Scientist: The target is [Protein-PII] uridylyltransferase from Mesangiospermae, possibly just one domain of it.

Target sequence: MELLLEEEVGESSSPPRPYGFPSPHDIRNDIYYKLMEDGNEDAVSNPDFKRQLDAHFNRLPYSYLLDVNVDKAEDVVLHQKILAKARDPGKRPVFHCRFMQLEDLNLEVKGNAEDSEDKRLLTEASSTRQNFVQNPVHEIIFSTVDRPKLLSQLSALLSDVGLNIREAHVFSTIDGYSLDVFVVDGWPDEGTDGLDKVLEQAIVRSEVLVDYIFFSCCIL

Starting minibinder: MTYEELEEALREAEEEDDELEVDINGPSHHTVLSFPDSDRFFVLVYDPRYGEYVLFGRNGAQEVEAEDEDGEDLTPEEVLDEIWEIIEEDQ

The predicted pose of the binder on its target:
Amino acid sequence: MELLLEEEVGESSSPPRPYGFPSPHDIRNDIYYKLMEDGNEDAVSNPDFKRQLDAHFNRLPYSYLLDVNVDKAEDVVLHQKILAKARDPGKRPVFHCRFMQLEDLNLEVKGNAEDSEDKRLLTEASSTRQNFVQNPVHEIIFSTVDRPKLLSQLSALLSDVGLNIREAHVFSTIDGYSLDVFVVDGWPDEGTDGLDKVLEQAIVRSEVLVDYIFFSCCIL
Amino acid sequence: MTYEELEEALREAEEEDDELEVDINGPSHHTVLSFPDSDRFFVLVYDPRYGEYVLFGRNGAQEVEAEDEDGEDLTPEEVLDEIWEIIEEDQ
């Protein structure tokens, strides 16, 4: 009787579970094949893409794989490009803005149970989608040399621009760069040209975010 | 204190306070604090690389201290008290 109650807690001599949870290799492969199937131009045109993609995932923590998963496969390609730019001190901090389409939001409710908790989750997801349609939501991605207080500094910059932060997903590469993904509202337009300009100006005005070498060049 | 201890304290606070809703996103380490009958919400984010907490509200972002000036860990209750003070000062 005792053995049945503790089967889930301790080490077990039971055989491995045949229908287990996805492994990191499964998620990586799903992303790769999703990009190839969708005809992503970088994936299909570069014979070295698979190796570069694996190198990208090897730099980042496992939580990054869980966060993007196959649903955000195109975002992985964008993150590779942002991180590549961040290697250049003259380009740091690198940022990218985009309007978030409904498919990019993680509002999916899992489960088909008739539990009242499931109904509540479905209702909350519907309310968030309705609010999203009425209030434009943008994603702003930063990459620079990782350091203490970076999350706080980037958040202060976004708040100074007048944006409201809804989500923050922060990752560090093993070679010392940040990848910081913010979901924000408070910008009135779907287009990002004005937002890009406002963020560029806010970065230049910020002494804590601008590399001194870059700042000196900009003064001239 | 660990991030998991703070999560547990937030869930307990939610159970004890009808005026608080807590929505925790474990993989991304961010938690939304919402208040019924209000459009107010706050987002608590944990940065595990540096052990740093940031609380986002209408008036911007504020760091939440998890250690005292001697570098000793605060309890989850002490960290929550700081969060509530920040929320009350935000309006």

All structures and binding changes here come from computer predictions for each variant, not from measurements.

What does V45N+E52K do, on the binder's third and fourth strands?

Colleague: The predicted effect is strongly negative. In the starting design, V45 rests against target L151 and A168, while E52 lies along target K149 and hydrogen-bonds to its backbone. The mutant cannot be placed reliably. A polar group on a hydrophobic patch and a positive charge beside a lysine are both plausible causes. The start remains the baseline.

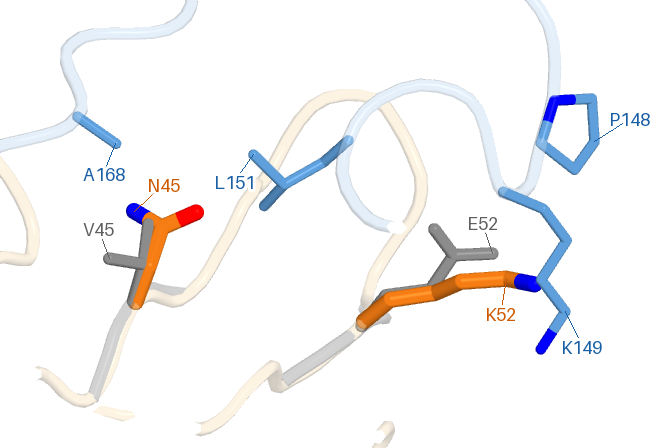
V45N+E52K overlaid on the earlier pose, with old side chains gray, new ones orange, and target P148, K149, L151 and A168 blue. These views use one predicted model apiece and draw its polar contacts as dashes; the discussion ignores those that don't recur across predictions.

Scientist: What about L33R+E63D, on strands two and five?

Colleague: Predicted affinity is lower, so neither stays. Binder position 33 makes no consistent contact either way. D63 keeps the salt bridge to target K149 and hydrogen-bonds to S152, but loses the glutamate's packing. The binder shifts, gaining salt bridges elsewhere while its S28 lets go of target H169. Either mutation could be responsible.

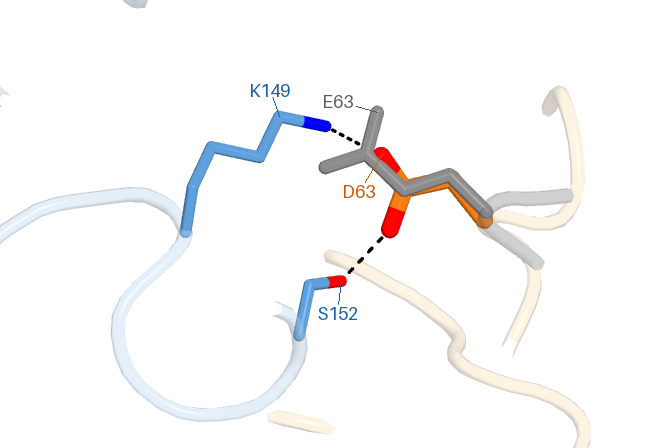
E63D beside target K149 and S152.

Scientist: And D47F+Y50F, in strand three and the following loop?

Colleague: The predicted effect is negative, and the baseline stands. D47 only grazes target L151, whereas F47 lies against target D146 and V170. F50 still covers target D146, R147 and P148, but loses the tyrosine's hydrogen bond to the R147 backbone. Binder R49 also loses packing against target D146. These losses may outweigh the added contact.

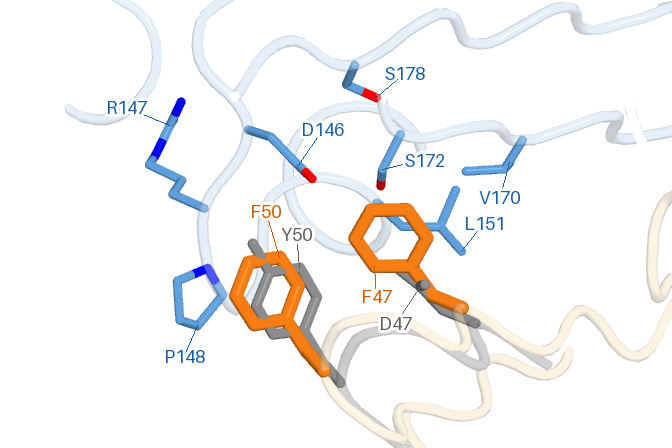
D47F+Y50F among target D146, R147, P148, L151 and V170.

Scientist: How does R49K+A61V+E85D fare?

Colleague: Predicted affinity is higher, and all three enter the baseline. In the loop, K49 keeps the salt bridge to target D146 and moves its packing from there to S172. On strand five, V61 touches target S155 as alanine does, but offers more nonpolar surface. Position 85, in the binder's second helix, has no lasting contact. Binder D47 gains target V170, while binder F41 loses target R166. No single mutation can be credited.

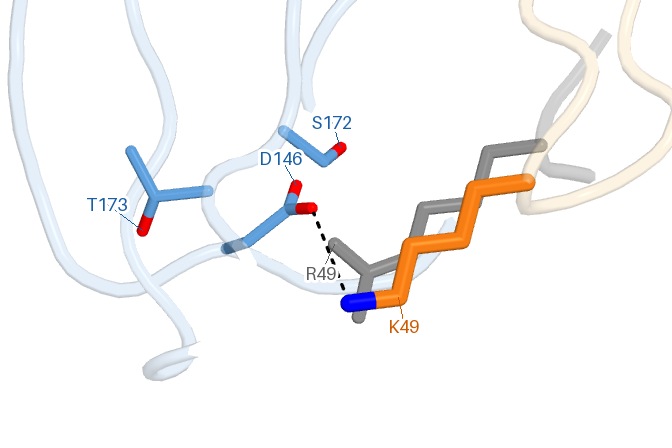
R49K near target D146, S172 and T173.

Scientist: From there, what happens with D47W+Y50V?

Colleague: Predicted affinity is much lower, and both are dropped. In the baseline, D47 meets target V170, and Y50 spans target D146 through P148. The mutant has no dependable bound arrangement. Valine cannot reproduce the tyrosine's reach or its hydrogen bond, and tryptophan may crowd the site.

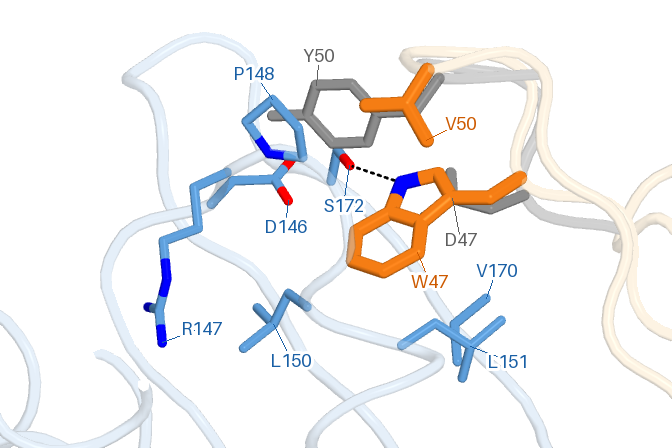
D47W+Y50V with target D146, R147, P148, L151 and V170.

Scientist: What does N25D+V43I do, on strands one and three?

Colleague: The predicted effect is about neutral. Binder position 25 stays out of steady contact. Isoleucine settles against target R166, which valine only skims, but the extra contact brings no evident benefit. The baseline is unchanged.

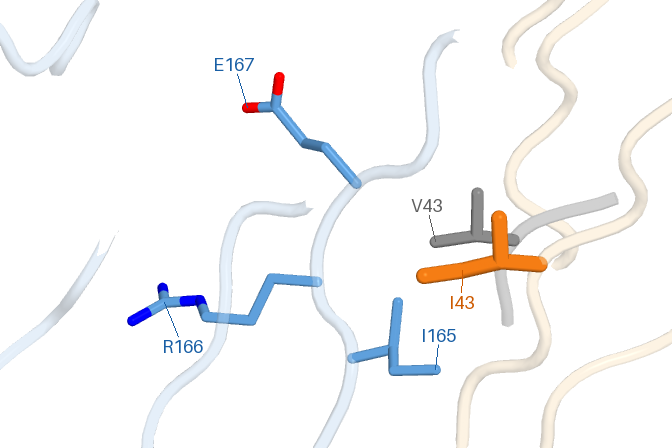
V43I beside target I165, R166 and E167.

Scientist: How about V61R alone?

Colleague: Its predicted effect is strongly negative, so valine stays. Arginine keeps the contact with target S155 and adds A156, and binder H30 gains a hydrogen bond to the target's A168 backbone. However, binder E63 loses packing on target S152, and binder D47 comes close to the like charge of target D146. A long, charged side chain may sit poorly against this helix and disturb the fit elsewhere.

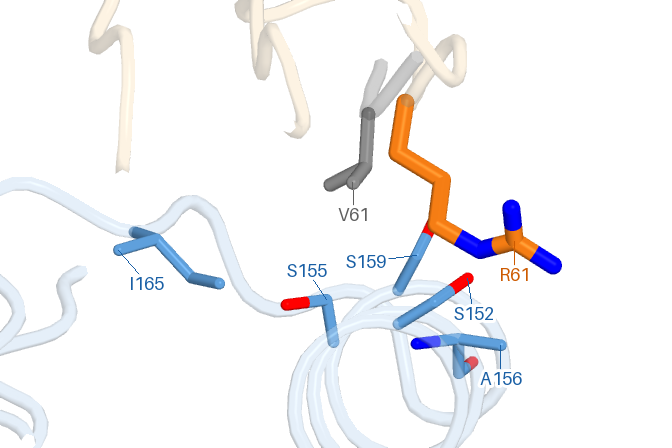
V61R with target S152, S155, A156 and S159.

Scientist: And E63D by itself?

Colleague: The predicted effect is positive, and D63 joins the baseline. It keeps the hydrogen bond to target S152, though it gives up packing there and the salt bridge to K149. Binder V43 gains contact with target R166. Perhaps the shorter side chain lets the sheet seat better. This casts suspicion on L33R in the earlier pair, although the baseline differs too.

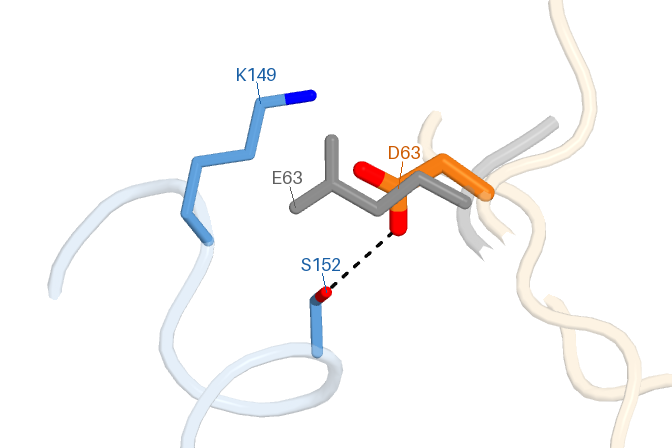
E63D next to target K149 and S152.

Scientist: What comes of F56Y, on strand four?

Colleague: Predicted affinity is lower, so it is set aside. Both rings lie against target S155, I165 and A168. Tyrosine adds a hydrogen bond to that serine, while binder V43 loses target R166. The new bond may not repay the cost of taking a hydroxyl out of water and into a largely nonpolar patch.

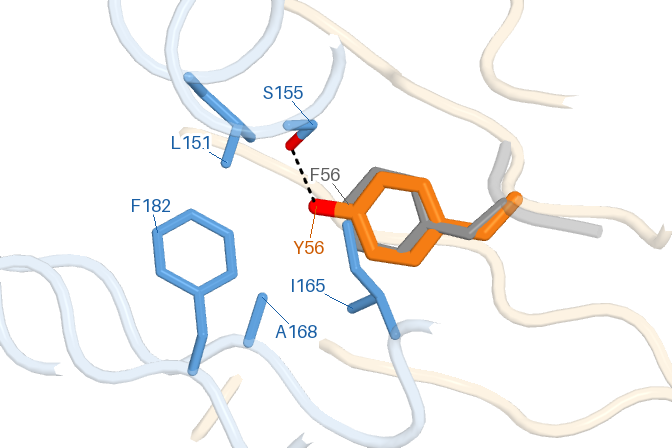
F56Y among target L151, S155, I165 and A168.

Scientist: What about D63I?

Colleague: That has a negative predicted effect, and aspartate remains. Isoleucine touches target S152 but cannot hydrogen-bond to it as D63 does. With target K149 also nearby, this spot seems to prefer a polar, acidic partner.

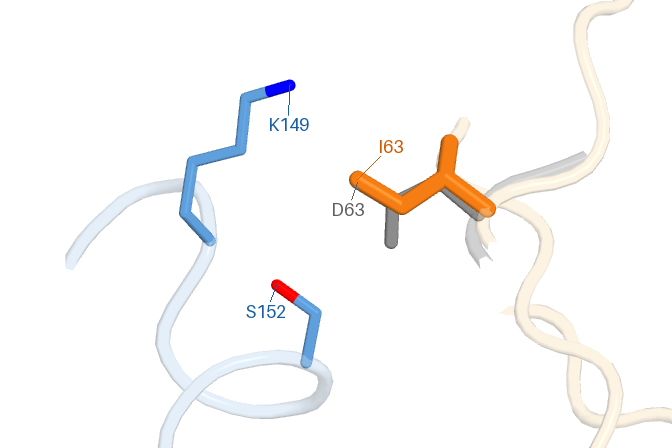
D63I beside target K149 and S152.

Scientist: How does Y50T+E52Q+V61W compare?

Colleague: Predicted affinity is far lower, and none is kept. No credible docking emerges, so only the old contacts are available: Y50 and E52 hydrogen-bond to the target backbone at R147 and K149, and both touch its P148, while V61 meets target S155. Disrupting the hold on that loop could matter, as could a bulky ring against the helix.

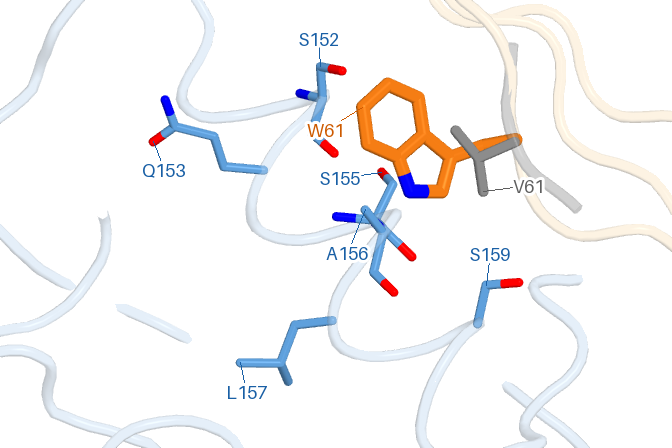
V61W overlaid on the earlier pose, near target S152, S155, A156 and S159.

Scientist: And N25S?

Colleague: Predicted affinity is essentially unchanged, and the baseline keeps asparagine. N25 just brushes target H169, and serine makes no consistent contact. Binder V43 also loses target R166, which again suggests that this contact counts for little.

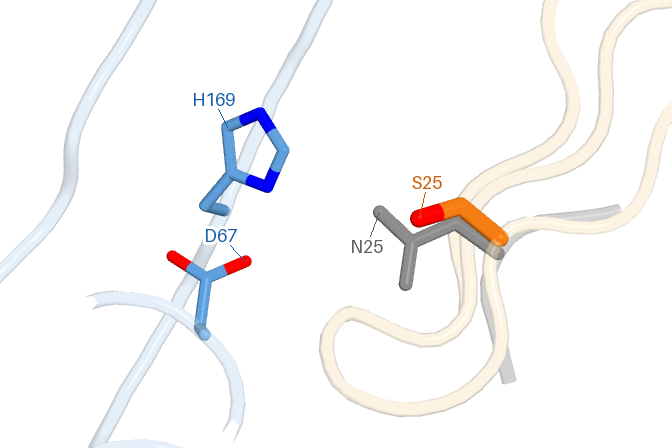
N25S with target D67 and H169.

Scientist: What does H30Q+D47N do, on strands two and three?

Colleague: The predicted effect is positive, and both carry forward. H30 only skims target E167, A168 and H169, whereas Q30 lies against E167 and hydrogen-bonds to the A168 backbone. D47 grazes target L151, while N47 rests on target V170 and removes a negative charge near target D146. Binder S28 loses its hydrogen bond to target D67 and its packing on H169. Either new amide could account for the gain.

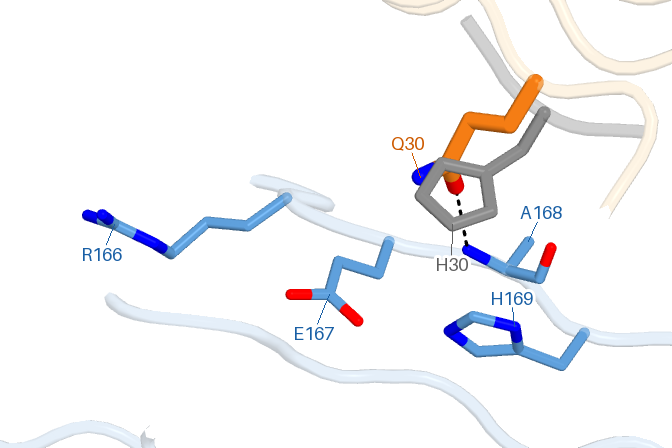
H30Q alongside target R166, E167, A168 and H169.

Scientist: How about S28A+E52K+R58Q?

Colleague: Predicted affinity is much lower, so the baseline holds. The binder's loop positions 28 and 58 have only glancing contacts before and after. K52 loses the glutamate's packing and backbone hydrogen bond at target K149, scarcely reaching P148, and the binder shifts. Charge repulsion is a reasonable guess for both mutants containing E52K, though neither isolates it.

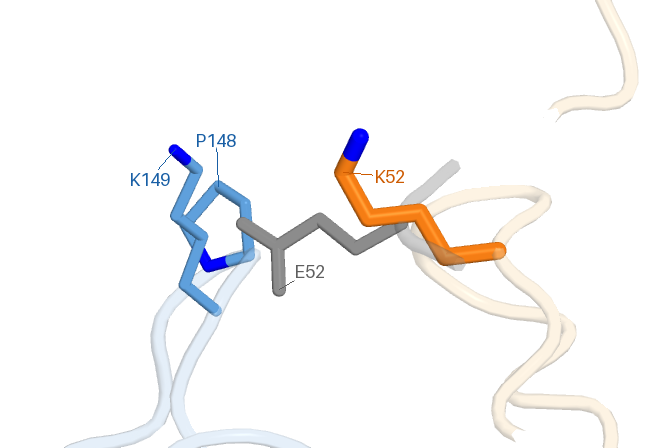
E52K near target P148 and K149.

Scientist: What happens with A9L+F41Y+D63E?

Colleague: The predicted effect is strongly negative, and all three are discarded. Position 9, in the binder's first helix, has no steady target contact, and position 41, on strand three, remains marginal. E63 keeps the salt bridge that D63 makes to target K149 in this baseline and adds packing there, but loses the hydrogen bond to target S152. That fits a preference for aspartate, but the contacts hardly explain so large a drop.

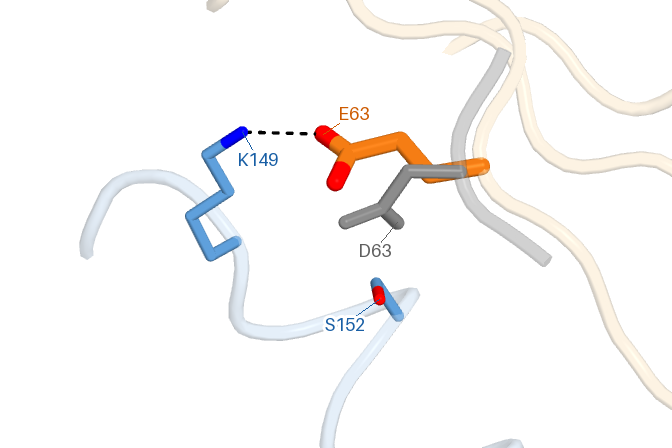
D63E beside target K149 and S152.

Scientist: And S38P+F56L?

Colleague: Predicted affinity is higher, and both join the baseline. Binder loop position 38 makes no regular contact with either side chain. L56 keeps target I165 but gives up the ring's contacts with S155 and A168, so the contacts alone do not explain the gain. Proline might stiffen the loop, or leucine might fit more easily.

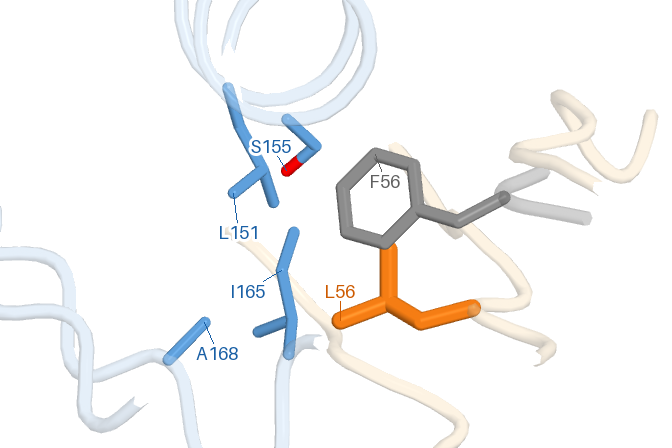
F56L among target L151, S155, I165 and A168.

Scientist: Which design is best overall?

Colleague: The current baseline, H30Q+S38P+D47N+R49K+F56L+A61V+E63D+E85D. Its interface is confidently modelled, and its predicted affinity is much higher than the starting design's.

Final sequence: MTYEELEEALREAEEEDDELEVDINGPSHQTVLSFPDPDRFFVLVYNPKYGEYVLLGRNGVQDVEAEDEDGEDLTPEEVLDEIWDIIEEDQ

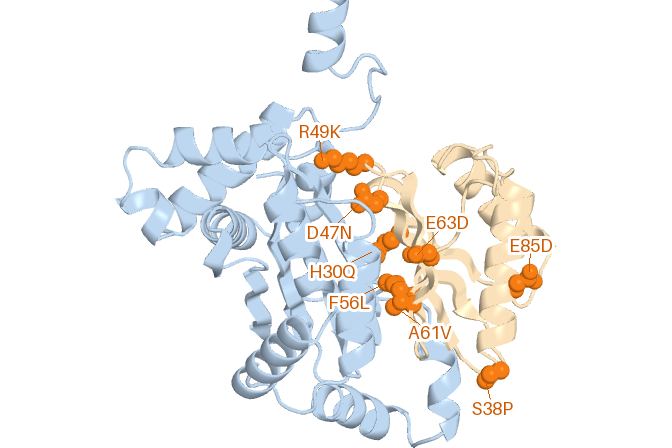
The final complex, with the target pale blue, the binder pale orange, and side chains that differ from the start as orange spheres.

Scientist: So what does this target want from a binder?

Colleague: The predictions favor a sheet with modest hydrophobic side chains surrounded by polar contacts. Binder V45, V54, L56 and V61 cover the target surface formed by L151, S152, S155, A156, I165 and A168.

Along the target loop from D146 to K149, they favor a positive residue at binder position 49, tyrosine at 50 and glutamate at 52, the latter two hydrogen-bonding to the backbone. A short acid at binder position 63 pairs with target K149 and S152. Neutral amides at binder positions 30 and 47 appear to suit the target strand from E167 to V170.

Single mutations argue against arginine at binder position 61, tyrosine at 56, and isoleucine or glutamate at 63. Combined mutations suggest, less certainly, avoiding a polar residue at 45, large aromatics at 47 or 61, lysine at 52, and replacement of Y50. Added contact alone does not reliably raise predicted affinity, and size, charge and hydrogen-bond placement seem to matter more.